User: The target is an IreB family regulatory phosphoprotein from Eubacteriales.

Target sequence: MTDIERLNFIYAALQERGYAPISQIVGFLLSGDPTYITNHNGARAIAGQINRSEILTEIVGDYISHHCHSQTQ

Starting nanobody: EVQLVESGGGLVQPGGSLRLSCAASGFTFSSYDMSWVRQAPGKGLEWVATINKDGSYTDYVDSVKGRFTISRDNAKKSLYLQMNSLRAEDTAVYYCAKRSIKVDEGESRGQGTLVTVSS

Structure prediction before any mutation:
């Protein structure tokens, strides 16, 4: 399972438990604390397998590419 | 110290509408995602709708999609549920709930407001 597949799984599990998934995923990525993620469907264990540094690097890189470059052009 | 006070419930005919309100105090309302949950007579709690802290994300249980709308006013520290096209199966006590920041922490709910949809 890729980290993208893991994020999708976690998002769906949080939705099914009535969380706002981005709120919980951001808390997890910033802290490393798996208790931001529900145990539903085993999503907390899946979150523990995510490489947070790689995911955050991709998110920051994508944000800068789409927002900062478009502002300078 | 957290207080959540629901209001706006009542008796309504099928197809009718109600608007529920929740007044919040004792916490920084704008820092928390909020939900409505309900409990039908003799049943367990069912999640109904969630809204994130700034209102940019909403989601609903499938049975109410297109009929119910969750909203919030952070300046008034208030949460709302607009309920349209009500059905008998929507009969329940509706609770306003402060979502925990971490899943394992307890969540606060008010005393609830009764909605009865009578055919």
């Amino acid at each position: 399972m890729t980290d993208i597949e893991r994020l999708n799984f976690i998002y769906a599990a949080l939705q099914e438990r009535g969380y706002a998934p981005i709120s919980q995923i951001v808390g997890f990525l910033l802290s490393g604390d798996p208790t931001y993620i529900t145990n539903h469907n085993g999503a907390r264990a899946i979150a523990g397998q995510i490489n947070r540094s790689e995911i955050l690097t991709e998110i920051v890189g994508d944000y800068i590419s789409h927002h900062c470059h478009s502002q300078t052009q | 110290e957290v207080q959540l006070v629901e209001s706006g419930g009542g008796l309504v005919q099928p197809g009718g509408s109600l608007r529920l309100s929740c007044a919040a105090s004792g916490f920084t309302f704008s820092s928390y995602d909020m939900s409505w949950v309900r409990q039908a007579p003799g049943k367990g709690l069912e999640w109904v709708a969630t809204i994130n802290k700034d209102g940019s994300y909403t989601d609903y249980v499938d049975s109410v999609k297109g009929r119910f709308t969750i909203s919030r006013d952070n300046a008034k520290k208030s949460l709302y549920l607009q309920m349209n096209s009500l059905r008998a199966e929507d009969t329940a006590v509706y609770y306003c709930a402060k979502r925990s920041i971490k899943v394992d922490e307890g969540e606060s709910r008010g005393q609830g407001t009764l909605v009865t949809v009578s055919s």

Every structure and binding effect discussed here is computed, not measured. What does R99N in the nanobody do?

Reply: R99N is predicted to diminish binding sharply. In the parent, R99 of CDR3 hydrogen-bonds to the backbone of target R17 and G18 and rests against Y19 in the same loop. The mutant has no reliably modelled pose, probably because asparagine is too short to reach that backbone.

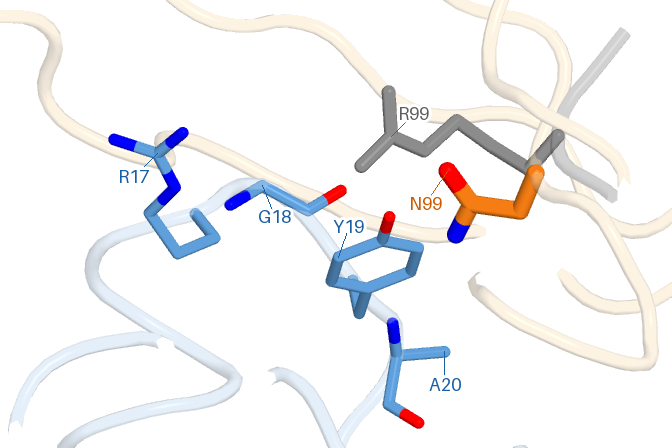
R99N near target R17, G18 and Y19, with the old side chain gray, the new one orange and target residues blue. The close-ups each come from a single predicted structure, whose polar contacts are dashed; the text goes by what most predictions agree on, which may be fewer bonds.

User: What about V103L?

Reply: V103L is computed to be highly unfavorable. This CDR3 valine nestles against target Y19, I37 and T38 while its backbone pairs with that of T35. With leucine, no dependable complex emerges, suggesting little room for an extra carbon.

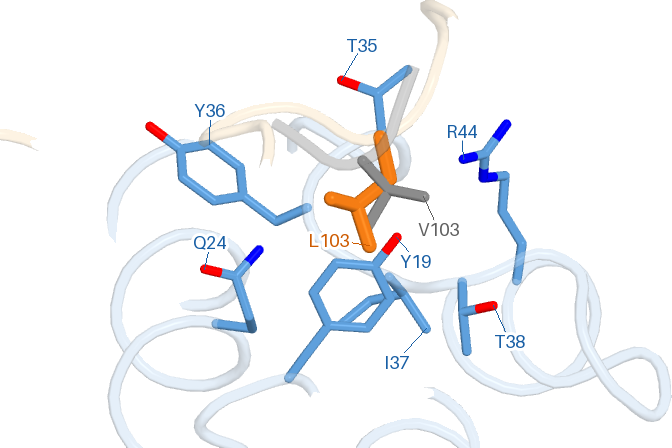
V103L among target Y19, T35, I37 and T38.

User: And Y57N, in CDR2?

Reply: Y57N is predicted to be very damaging. The tyrosine hydrogen-bonds to target Q15 and lies against A20 and P21. The mutant cannot be placed with confidence; asparagine can form hydrogen bonds, but likely lacks the ring's reach and surface.

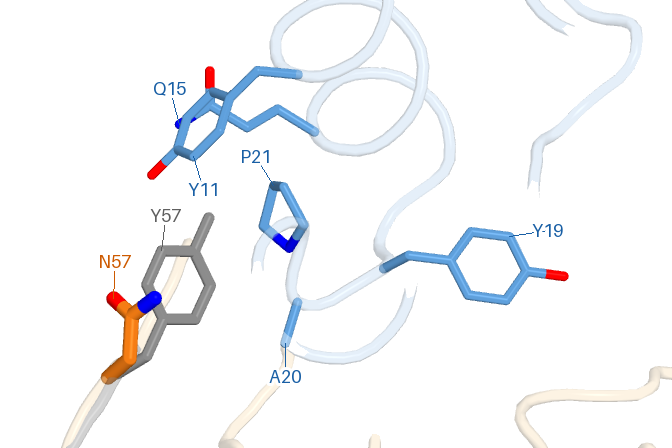
Y57N overlaid on the parent's pose, beside target Q15, A20 and P21.

User: How does D59T fare?

Reply: Predicted binding is greatly diminished by D59T. This CDR2 aspartate only grazes target Q15, yet the mutant has no settled pose. The contacts do not explain so large an effect.

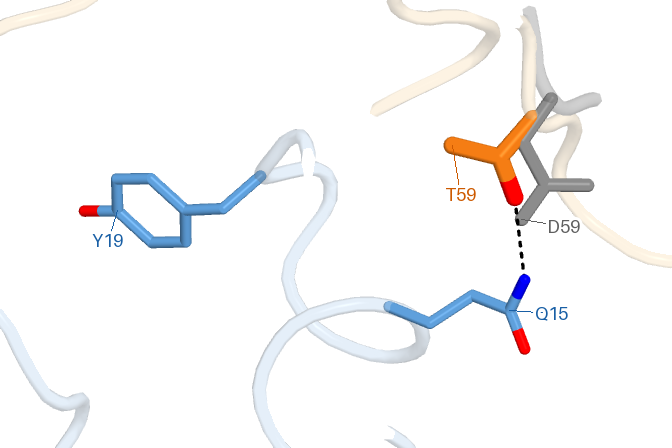
D59T with target Q15 and Y19.

User: What happens with R99N/K102V?

Reply: The pair is computed to be strongly unfavorable. Besides removing the arginine that holds the target loop, it replaces CDR3's K102, which forms a salt bridge with target D33 and leans on T35 and Y36. No trustworthy pose results. R99N alone already does that, so the valine's share is unknown.

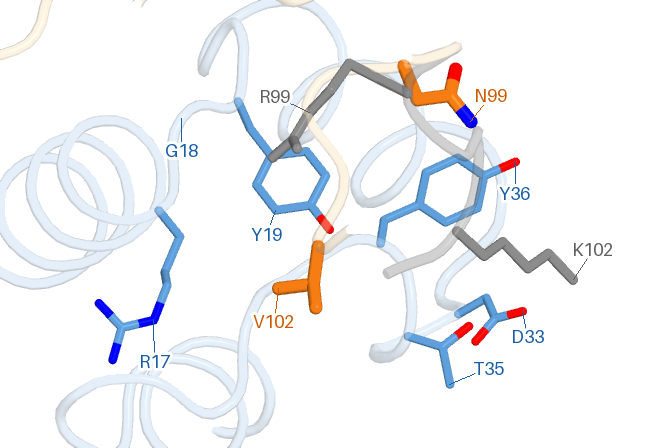
R99N/K102V superimposed on the parent's pose, with target R17, G18, Y19, D33 and Y36.

User: What does I101L do?

Reply: I101L is predicted to boost binding, and this mutant becomes the parent. Both residues hydrogen-bond to target Q24 through the CDR3 backbone, but leucine gives up isoleucine's contact with target Y36. Moving the side-chain branch away from the backbone may ease the loop's fit, though no new contact accounts for the gain.

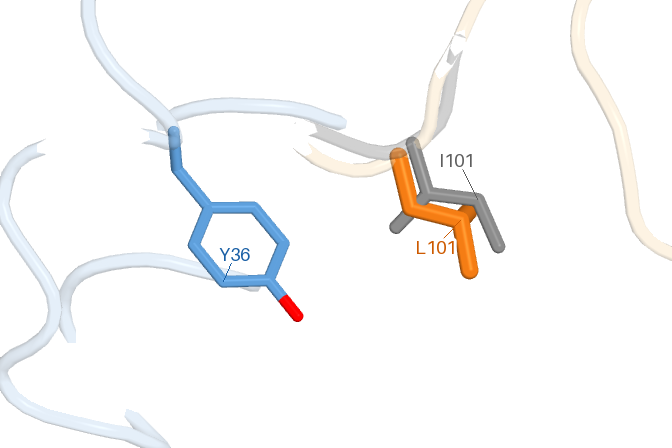
I101L beside target Y36.

User: How about K102Q?

Reply: K102Q is predicted to be severely damaging. The parent's lysine touches target D33, T35 and Y36 and pairs its charge with that aspartate. Glutamine is polar but neutral, so losing the salt bridge may be why the mutant's placement is uncertain.

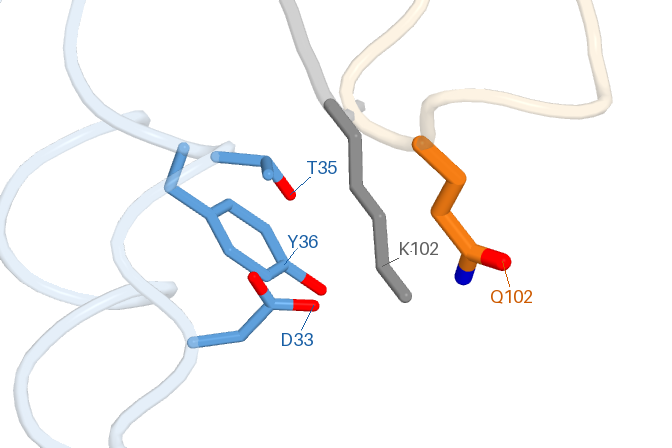
K102Q laid over the parent's pose, near target D33, T35 and Y36.

User: And S100T/V103P?

Reply: Together they are predicted to diminish binding greatly. In CDR3, S100 only brushes target Y19 and Q24, whereas V103 makes a backbone hydrogen bond with target T35. The mutant lacks a credible pose. Proline has no amide hydrogen to donate and may break that pairing, but neither substitution is tested alone.

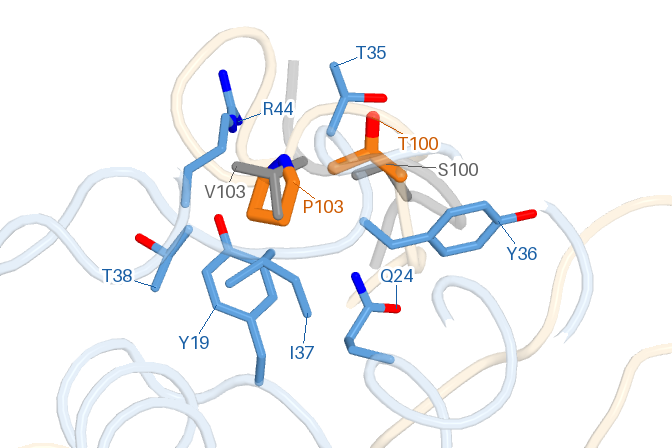
S100T/V103P with target Y19, Q24, T35, I37 and T38.

User: What about D33P, in the nanobody's CDR1?

Reply: D33P is computed to be very unfavorable. The nanobody's D33 hydrogen-bonds to target S23, and with proline no clear binding mode is found. Proline cannot make that side-chain bond and might also distort CDR1.

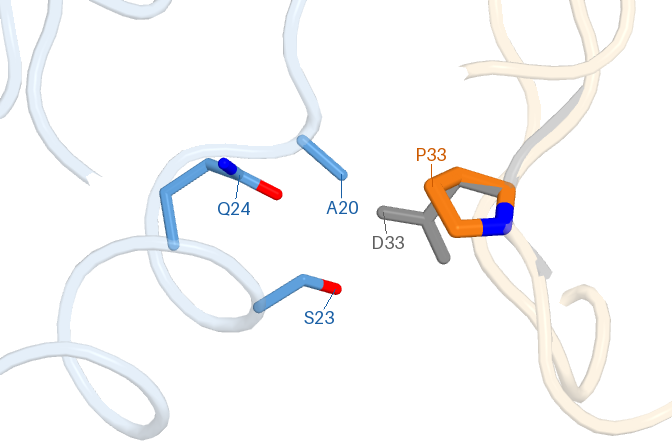
D33P overlaid on the parent's pose, beside target A20, S23 and Q24.

User: How does K102S compare with the parent?

Reply: K102S is predicted to diminish binding steeply. Serine is uncharged and probably too short to replace lysine against target D33, T35 and Y36. As with glutamine, the complex is not reliably modelled, which points to a need for a long, positive side chain.

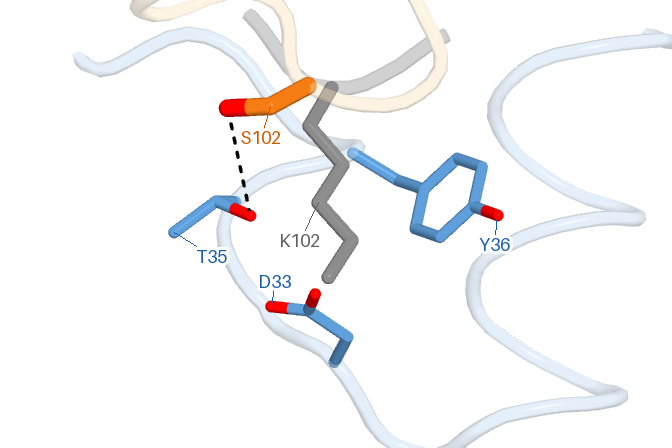
K102S near target D33, T35 and Y36.

User: What does D104S do?

Reply: D104S is predicted to be advantageous and joins I101L in the parent. The CDR3 aspartate touches target T35 and forms a salt bridge with R44. Serine loses the bridge but stays against T35 and adds a backbone-to-backbone hydrogen bond with it. Nearby, nanobody V103 gains contact with target Y36, while K102 keeps its salt bridge but no longer presses against target D33 and T35. Closer backbone pairing may be worth more here than the charge pair with R44.

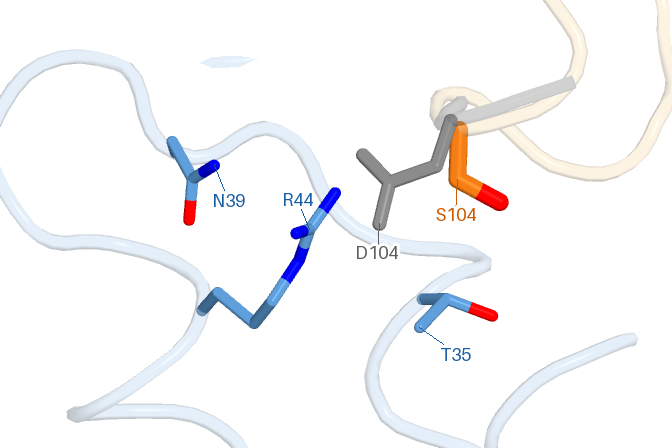
D104S with target T35, N39 and R44.

User: And K102F/V103N?

Reply: This mutant is computed to be far less favorable than the parent. Phenylalanine cannot reproduce lysine's salt bridge with target D33, and asparagine puts a polar amide where valine meets target Y19, Y36, I37 and T38. Either could explain the absence of a convincing pose.

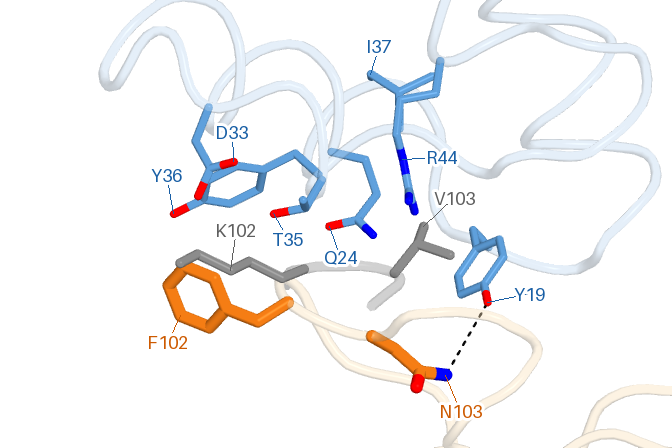
K102F/V103N among target Y19, D33, Y36 and I37.

User: What happens with D59H/V103W?

Reply: D59H/V103W is predicted to be highly damaging, despite new contacts. Where aspartate hardly reaches target Q15, histidine bonds to its backbone and sits against Q15 and G18. Nanobody D33 and T50 also pick up target A20. Tryptophan retains target Y19, T38 and the T35 backbone bond, but trades Y36 and I37 for R44, and nanobody S104 loses its hold on T35. The bulky ring may push CDR3 out of place, although the two substitutions cannot be separated.

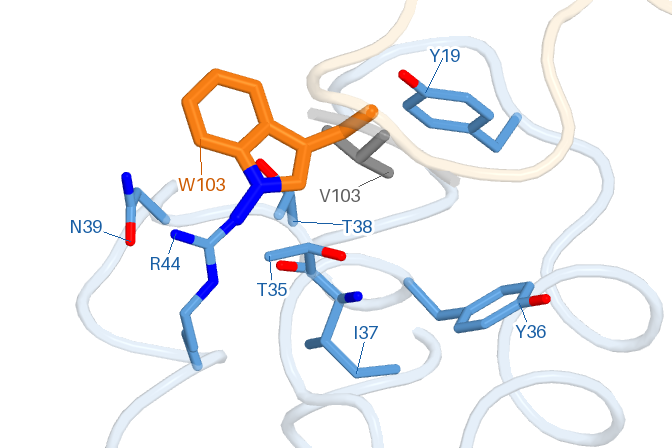
V103W with target Y19, T35, T38 and R44.

User: How about V103A/E107D?

Reply: V103A/E107D is computed to be favorable, and both substitutions pass into the parent. Alanine keeps valine's contacts with target Y19, I37 and T38 and the backbone bond with T35. Instead of resting against target Y36, it makes a second backbone-to-backbone hydrogen bond there. CDR3 position 107 has no consistent target contact as either residue. A smaller side chain at 103 plausibly lets the backbones approach, but a contribution from E107D cannot be excluded.

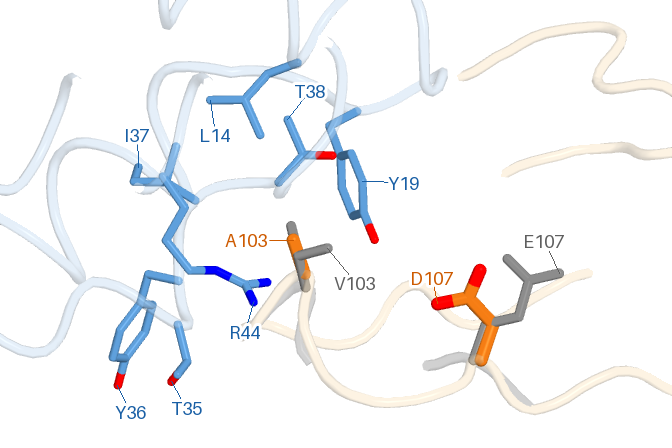
V103A/E107D with target Y19, T35, Y36, I37 and T38.

User: What about K102Y/A103I?

Reply: Binding is predicted to diminish drastically with K102Y/A103I. Tyrosine removes the charge that pairs with target D33, and isoleucine adds bulk where alanine's backbone meets target T35 and Y36. The mutant has no well-defined pose, and both changes may contribute.

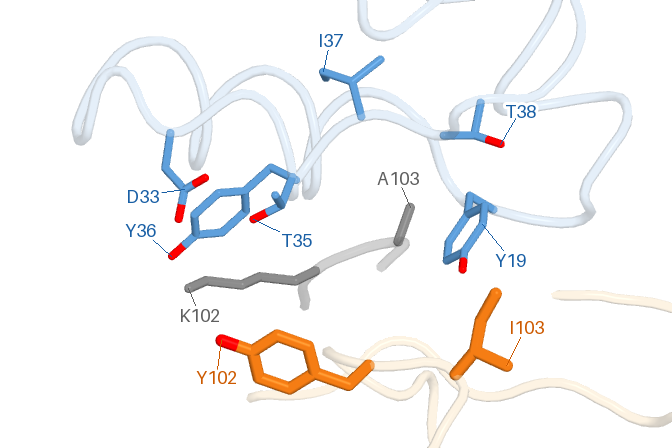
K102Y/A103I superimposed on the parent's pose, near target Y19, D33, T35 and Y36.

User: And S104E?

Reply: S104E is computed to be unfavorable, so serine stays. Glutamate leaves target T35, forming a salt bridge with R44 and hydrogen bonds to T38, which it also lies against, and the N39 backbone. Its own backbone bonds to target Y19. However, hydrogen bonds from nanobody R99, S100 and A103 to target R17, Q24 and Y36, respectively, are lost. Reaching the new partners seems to pull CDR3 away from the old ones.

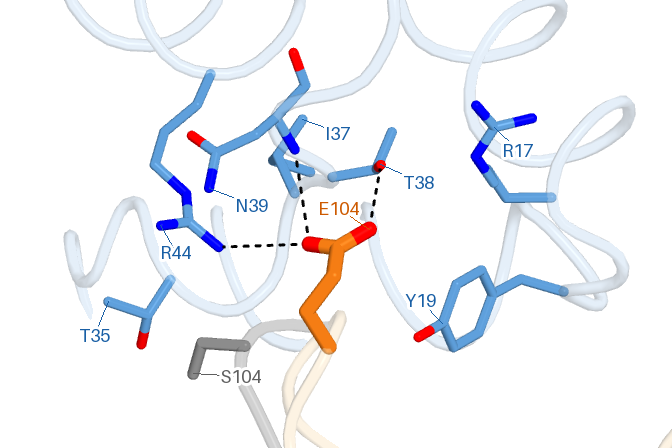
S104E among target Y19, T35, T38, N39 and R44.

User: Which design is best overall, and what does this target want?

Reply: The best is I101L/V103A/D104S/E107D, predicted to be far more favorable than the start, with a confidently modelled interface.

Its sequence: EVQLVESGGGLVQPGGSLRLSCAASGFTFSSYDMSWVRQAPGKGLEWVATINKDGSYTDYVDSVKGRFTISRDNAKKSLYLQMNSLRAEDTAVYYCAKRSLKASEGDSRGQGTLVTVSS

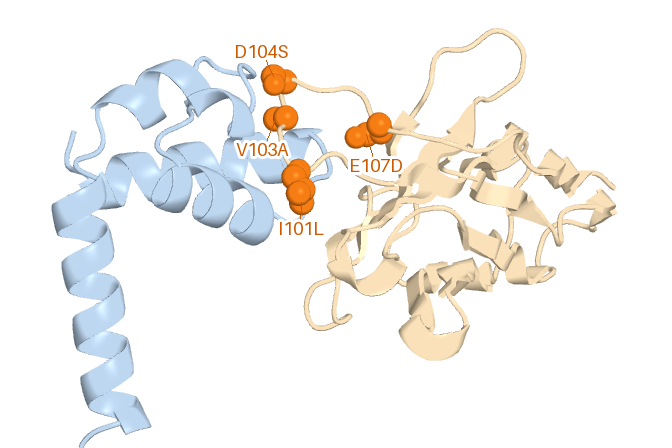
The final complex, with the target pale blue, the nanobody pale orange and the side chains of I101L/V103A/D104S/E107D as orange spheres.

The predictions favor a CDR3 whose backbone pairs with target T35 and Y36, with small residues there: alanine at 103 and serine at 104. They also favor long, positive side chains at two positions, R99 for the backbone of target R17 and G18, and K102 for target D33. Leucine is preferred to isoleucine at 101, whose backbone joins that of S100 in bonding to target Q24. Outside CDR3, they support keeping aromatic Y57 against target Q15, A20 and P21, the nanobody's D33 for target S23, and D59, whose role is unclear. Nanobody W47 and T50 contact target G18 but are not varied.

The predictions argue against shortening or neutralizing R99 and K102, going larger than valine at 103, placing proline at 33, or using an acid at 104 to reach target R44. In these models, extra contacts do not appear to repay the loss of close backbone pairing.